User: What chemical problem does this site pose for an antibody?

Reply: The target, the pentacotripeptide-repeat region of a flowering-plant PRORP domain-containing protein, offers a largely helical surface where acidic and basic side chains crowd around a few hydrophobic ones. A binder must cover it without stranding charges. Every structure and outcome here is a computer prediction, not a measurement.

User: The target sequence is: MNRRGIPGEPDSYILLIKSYLSKGEPADAKTALDSMIEGGHIPESSLFRSVIESLFEDGRVQTASRVMKSMVEKGVMENMDLVAKILEALFMRGHVEEALGRIDLLMQSGCALQFDSLLSVLAEKGKTIAALKLLDFALREIAV

The starting Fv is: VH: QVQLLESGAVLARPGTSVKISCKASGFSFSKAFYHWVKQRPGQGLEWIGGNIPGYGIAMYDPKFQGRVTITADTSTSTVFMELSSLRSEDTAVYYCARSDGGIIDYWGQGTLVTVSS VL: DIQMTQSPSSLSASVGDRVTITCKASQDIHDELSWYQQKPEKAPKSLIYYTDKLEDGVPSRFSGSGSGTDYTLTISSLQPEDFATYYCLQYDELPLTFGGGTKVEIK

Predicted structure:
Amino acid sequence: MNRRGIPGEPDSYILLIKSYLSKGEPADAKTALDSMIEGGHIPESSLFRSVIESLFEDGRVQTASRVMKSMVEKGVMENMDLVAKILEALFMRGHVEEALGRIDLLMQSGCALQFDSLLSVLAEKGKTIAALKLLDFALREIAV
Amino acid sequence: QVQLLESGAVLARPGTSVKISCKASGFSFSKAFYHWVKQRPGQGLEWIGGNIPGYGIAMYDPKFQGRVTITADTSTSTVFMELSSLRSEDTAVYYCARSDGGIIDYWGQGTLVTVSS
Amino acid sequence: DIQMTQSPSSLSASVGDRVTITCKASQDIHDELSWYQQKPEKAPKSLIYYTDKLEDGVPSRFSGSGSGTDYTLTISSLQPEDFATYYCLQYDELPLTFGGGTKVEIK
């Protein structure tokens, strides 16, 4: 029994999250992941990846972004390929402010972000104005 | 304690332009997303567009592209919307609003623009 | 653009009634939906975000539900101060789009 009087062993949360993911219920998996974190457990990078990837594949881009934010805030600095996909999708949906805020968080946390790759994808998909704005942001925030 | 204070009501002639201001106070200005929302008398709410002042980014609903310009002055924490080539259907209340991730959490009091016939 | 179809456009109800307002999106909006209350001559006020999360200070008689394309605002026991027009807003992608509004009149 954990400090909250609920079954809070890390393995119990992991099994519950995986059960929701196997049922195609990534929103419920996210809720269970939040409970695990609130209970004082830090998920492994692979568990974060499974939840984020399922949310993203279900089209829940902003929800995936919120889980990614939690991951970075807890010091889990892996899954940068998936992070790049989420950032691209935020830009494509017009969530430029959210995307730039996530980029700022990643840089403050010391994460290696591949700006060149993201800029190339945006330019290729015809998001030239977004790509130019991202470049301008990167130059100012990095203080080159 | 964020407050959005819009400029006063405007009476304008057709074919002219109007520029409405929205002053933000009580919070960080430059990285927030500021929206403009139109409401015709007795009608619903319609998103016009918005900007992110610190990044110099503006976005518009295609229906308003070409007639609306959204700008900001970070030194005064003020967002502006300019609507050109005014028509009678532009008579409306224009709200500025602030969002976090698309969730609008603060609204200005609204600015009535009346386009005389 | 994502179209939001809100119904009914107006309704009349008595104090204490359960009121239900619906919004239908033209595509899945992934629970990225908020509800606003607007009283005559006032700016809109935020009630609910992310489908079912109440804003601070919003009475518990307000609730939201739904998923996919179909979303609902419920007032479990209508009060005199709930006379207003209600709007849904999708923020899954830009442009942001509102429902047409529902005017709630108290008999």

With VH G102F, is predicted binding tightened or loosened?

Reply: Greatly loosened, by the look of it. Binder residues carry VH or VL and are numbered sequentially along each chain; the rest are the target's. VH G102, in CDR-H3, makes no stable contact, and with phenylalanine no reliable pose emerges. The loop may need glycine's small size or flexibility. The starting design remains the incumbent.

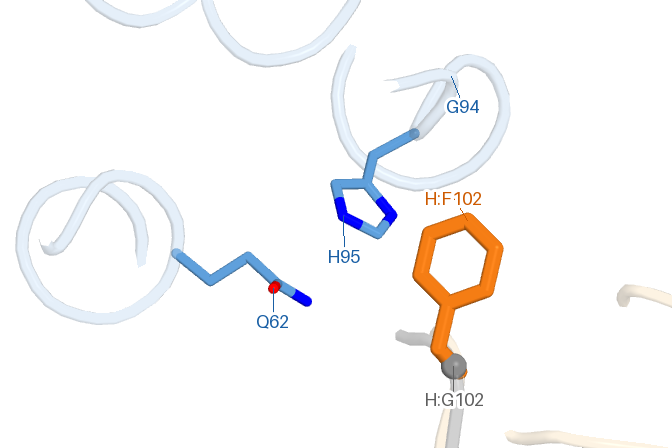
VH G102F laid onto the earlier pose near Q62, G94 and H95, with the old side chain gray, the new orange and the target blue. Dashes in these pictures mark polar contacts in a single prediction; the discussion ignores those that don't recur across predictions.

User: What's the binding verdict on VH G54A+G101E?

Reply: Favorable: stronger predicted binding. VH position 54, in CDR-H2, gives up a faint touch on R140. VH position 101, in CDR-H3, goes from grazing Q62, E97 and E98 to forming salt bridges with K69 and R102, despite lying near acidic E98. Charge pairing is the plausible cause, though this step cannot separate the substitutions. Both enter the incumbent.

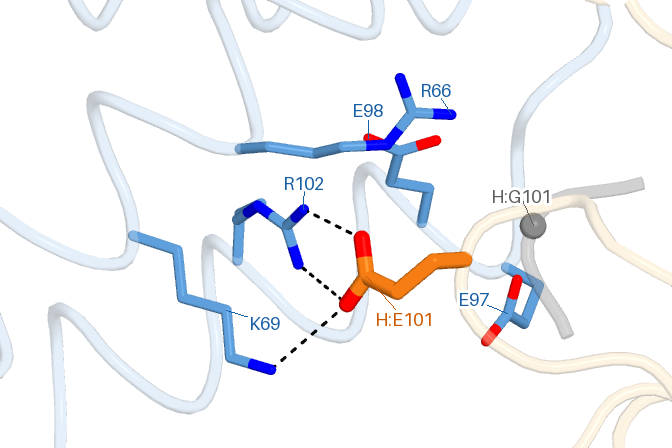
VH G101E with R66, K69, E97, E98 and R102.

User: Predict the direction in which VH I52K+E101A shifts affinity.

Reply: Downward; affinity likely drops sharply. VH I52, in CDR-H2, rests against V96 and E97; lysine gains a salt bridge to E97 but leaves V96. VH A101 loses the bridges to K69 and R102 and merely brushes R66. Either substitution could be responsible, and the incumbent stays.

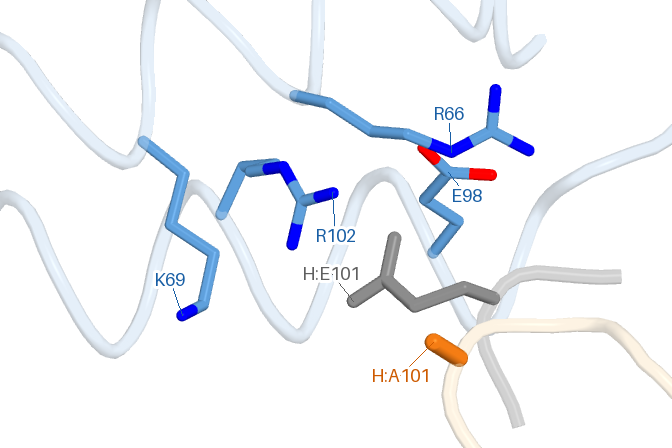
VH E101A with R66, K69, E98 and R102.

User: Does VL H30Y+E93I tighten or loosen the modelled binding?

Reply: Seemingly neither. In CDR-L1, tyrosine lies against G59 and R60 as histidine does, adding a backbone hydrogen bond to R60. In CDR-L3, isoleucine leans on R93 as glutamate does. Similar packing may explain the tie, and neither is kept.

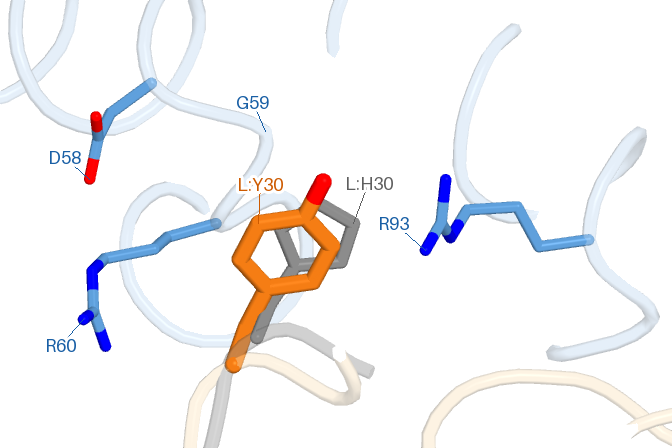
VL H30Y with D58, G59, R60 and R93.

User: What's the verdict on VH F33Q?

Reply: Favorable: binding is predicted to strengthen. This CDR-H1 position trades a ring against E97 for a hydrogen bond to E98, and an amide probably suits that acidic pair better. VH I52 leaves V96 but gains a backbone hydrogen bond to E97, while VH Y55 gains contact with G101 and a hydrogen bond to D104. VH D100 and VH E101 no longer sit close to like charges. The substitution joins the incumbent.

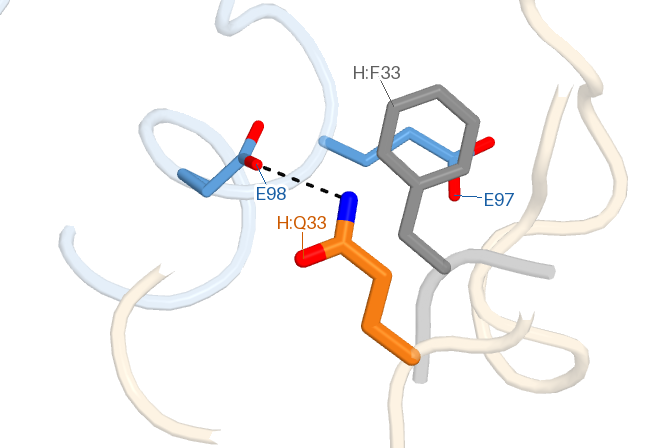
VH F33Q with E97 and E98.

User: Predict which way VH I57D shifts affinity.

Reply: Upward; affinity likely rises. In CDR-H2, isoleucine's packing against K133 gives way to a backbone hydrogen bond. VH Y55 also gains one to K133 as VH A58 loses its own, and VH M59 reaches I129. No salt bridge appears, so the benefit may come from the loop settling differently. This becomes the incumbent.

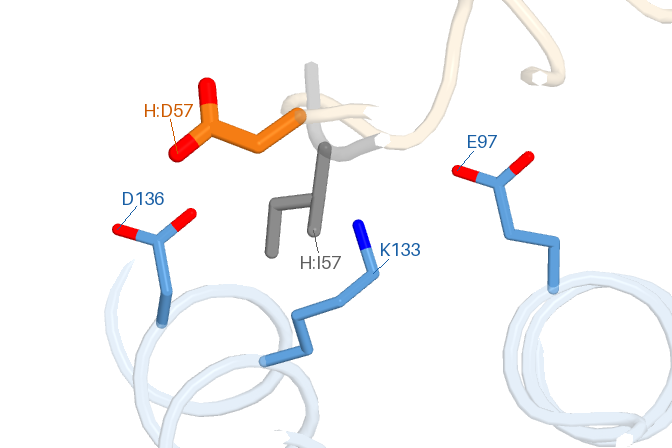
VH I57D with E97, K133 and D136.

User: With VL D31N, is predicted binding tightened or loosened?

Reply: Seemingly neither. The CDR-L1 salt bridge to R60 becomes a hydrogen bond, suggesting that a neutral polar partner suffices. The incumbent keeps aspartate.

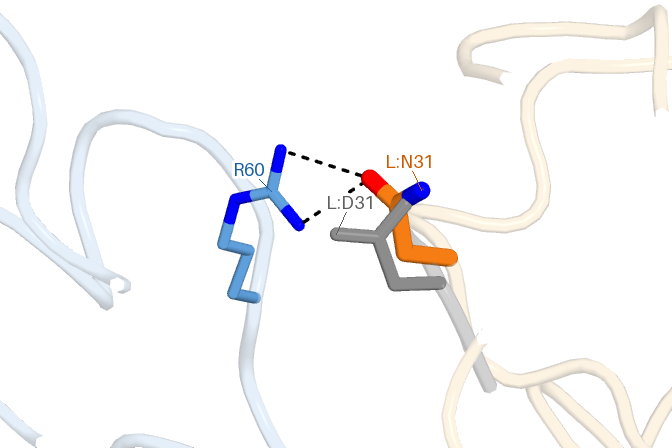
VL D31N with R60.

User: What's the binding verdict on VH G102Y?

Reply: Unfavorable: weaker predicted binding. Glycine only skims Q62, whereas tyrosine presses against H95 and hydrogen-bonds to it. But VH Q33 loses E98, and VH E101 swaps its packing and backbone bond at R66 for a salt bridge, nearing E98 again. A ring here seems to displace its neighbors, so glycine stays.

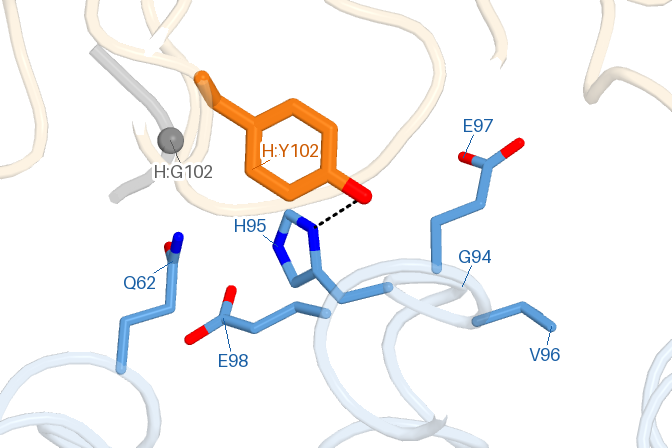
VH G102Y with Q62, G94, H95, V96, E97 and E98.

User: Predict how VH K31R shifts affinity.

Reply: In neither direction; affinity is likely unchanged. Both residues form a salt bridge from CDR-H1 to D104, so either cation appears adequate. The incumbent retains lysine.

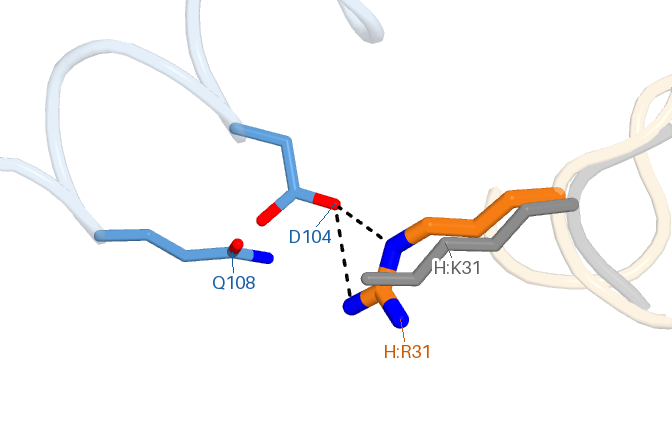
VH K31R with D104 and Q108.

User: Is predicted binding tightened or loosened by VH I52Q + VL Y91H?

Reply: Much loosened, by the look of it. VH Q52 still touches E97 but lacks isoleucine's backbone hydrogen bond. In CDR-L3, VL H91 makes backbone bonds to Q62 and H95, which tyrosine only grazes. Elsewhere VL Y50 gains R66, but hydrogen bonds vanish from VH Q33 to E98, VH Y55 to K133 and VL E32 to T63. The cost cannot be pinned on either substitution, and both are dropped.

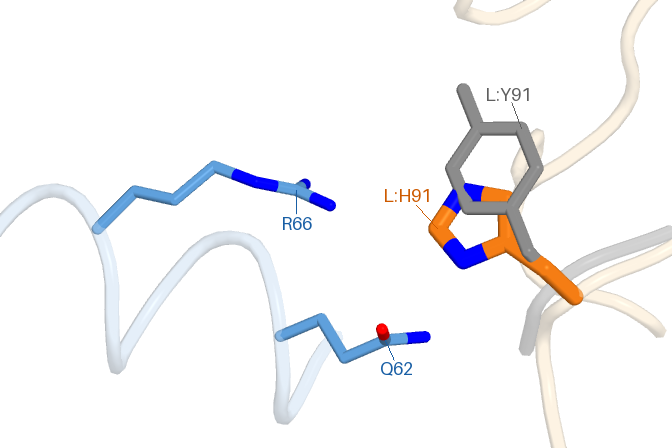
VL Y91H with Q62 and R66.

User: What's the verdict on VH G56S + VL D92N?

Reply: Unfavorable: much weaker predicted binding. VH position 56, in CDR-H2, hardly meets the target as glycine or serine, but VH Y55 loses its backbone bond to K133. In CDR-L3, VL N92 keeps the backbone bond to H95 while reducing the R93 salt bridge to a hydrogen bond. Loop strain, lost charge or both could be at work. The incumbent stands.

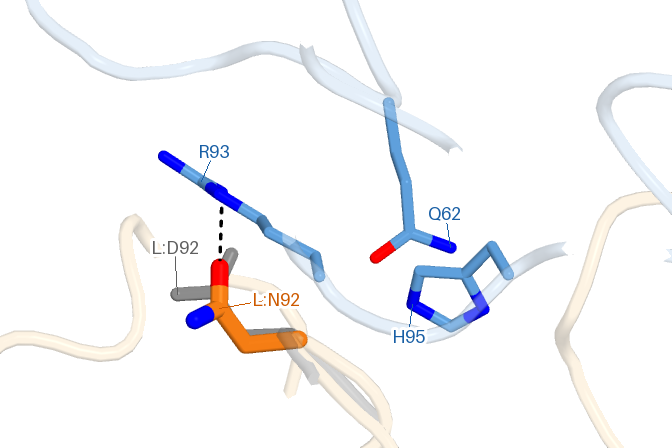
VL D92N with Q62, R93 and H95.

User: Predict the direction in which VH G56D + VL D92Y shifts affinity.

Reply: Downward; affinity likely drops steeply. VL Y92 keeps the H95 bond and replaces the R93 salt bridge with packing and a hydrogen bond. VH D56 only brushes R140, but VH Y55 and VH D57 lose their backbone bonds to K133, the latter approaching acidic E97. VH Q33 also loses E98. This step cannot apportion the cost, and neither is kept.

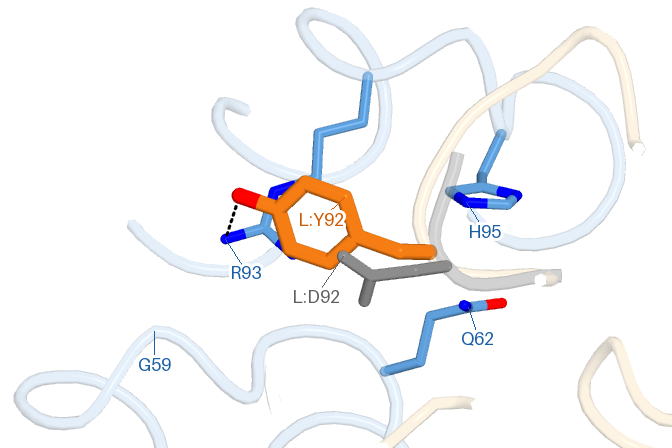
VL D92Y with G59, Q62, R93 and H95.

User: With VH E101G, is modelled binding tightened or loosened?

Reply: Loosened, by the look of it. Glycine makes a backbone bond to Q62 but surrenders the K69 and R102 salt bridges and the hold on R66. VH D100 pairs with R66 instead, apparently too little compensation. This isolates the glutamate's contribution, and it stays.

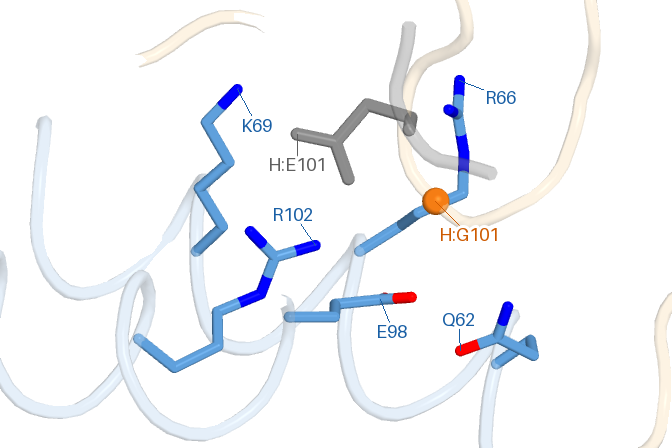
VH E101G with Q62, R66, K69, E98 and R102.

User: What's the binding verdict on VH I52F?

Reply: Unfavorable: weaker predicted binding. Phenylalanine preserves the packing and backbone bond at E97, yet VH Q33 loses E98, VH Y55 its K133 bond and VH M59 its I129 contact. Isoleucine's shape probably fits its surroundings better, and it remains.

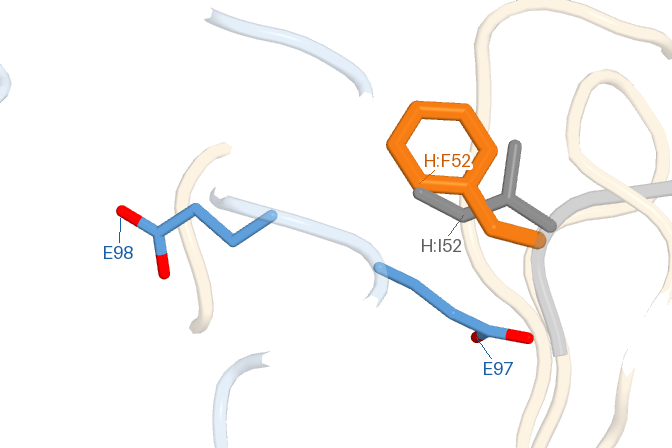
VH I52F with E97 and E98.

User: Predict which way VH G56D alone shifts affinity.

Reply: Downward; affinity likely drops. Glycine grazes E97 and K133, while aspartate finds no lasting partner. VH D57 gains a salt bridge to K133 but nears E97, it and VH Y55 lose their K133 backbone bonds, and VH Q33 loses E98. Glycine may permit a loop shape that side chains disturb. The drop is smaller than with VL D92Y included, suggesting that substitution has its own cost. The incumbent holds.

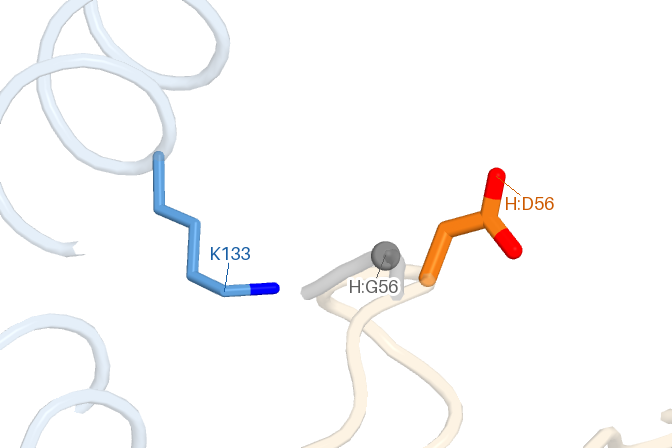
VH G56D with K133.

User: Which design comes out best?

Reply: The one carrying VH F33Q+G54A+I57D+G101E, predicted to bind far better than the start, with a confidently modelled interface. Its sequence is: VH: QVQLLESGAVLARPGTSVKISCKASGFSFSKAQYHWVKQRPGQGLEWIGGNIPAYGDAMYDPKFQGRVTITADTSTSTVFMELSSLRSEDTAVYYCARSDEGIIDYWGQGTLVTVSS VL: DIQMTQSPSSLSASVGDRVTITCKASQDIHDELSWYQQKPEKAPKSLIYYTDKLEDGVPSRFSGSGSGTDYTLTISSLQPEDFATYYCLQYDELPLTFGGGTKVEIK

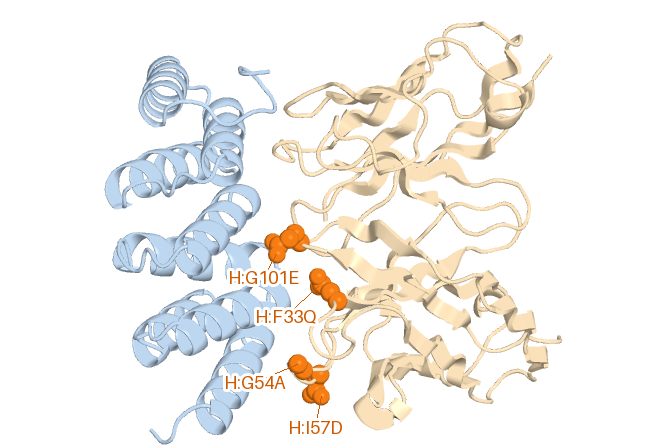
The whole final complex, target pale blue and binder pale orange, with side chains that differ from the start as orange spheres.

User: What does this target want from a binder?

Reply: The predictions favor polar partners matched to each charged patch: glutamate at VH 101 for K69 and R102, glutamine at VH 33 for E98, and probably aspartate at VL 92 for R93. They favor isoleucine at VH 52 against E97 and aspartate at VH 57, where the backbone engages K133.

VH Y55 covers L100 and F137, VH M59 covers V96 and I129, VL E32 pairs with R66, VL Y50 bonds to R60 and T63, and VL L94 meets the backbone of R93, though none of these is varied. There is latitude for lysine or arginine at VH 31, and aspartate or asparagine at VL 31.

The predictions argue against rings at VH 52 and VH 102, replacing VH G56, and removing the VH 101 carboxylate. A new contact seems worth little when it unsettles the existing hydrogen bonds to E98 and K133.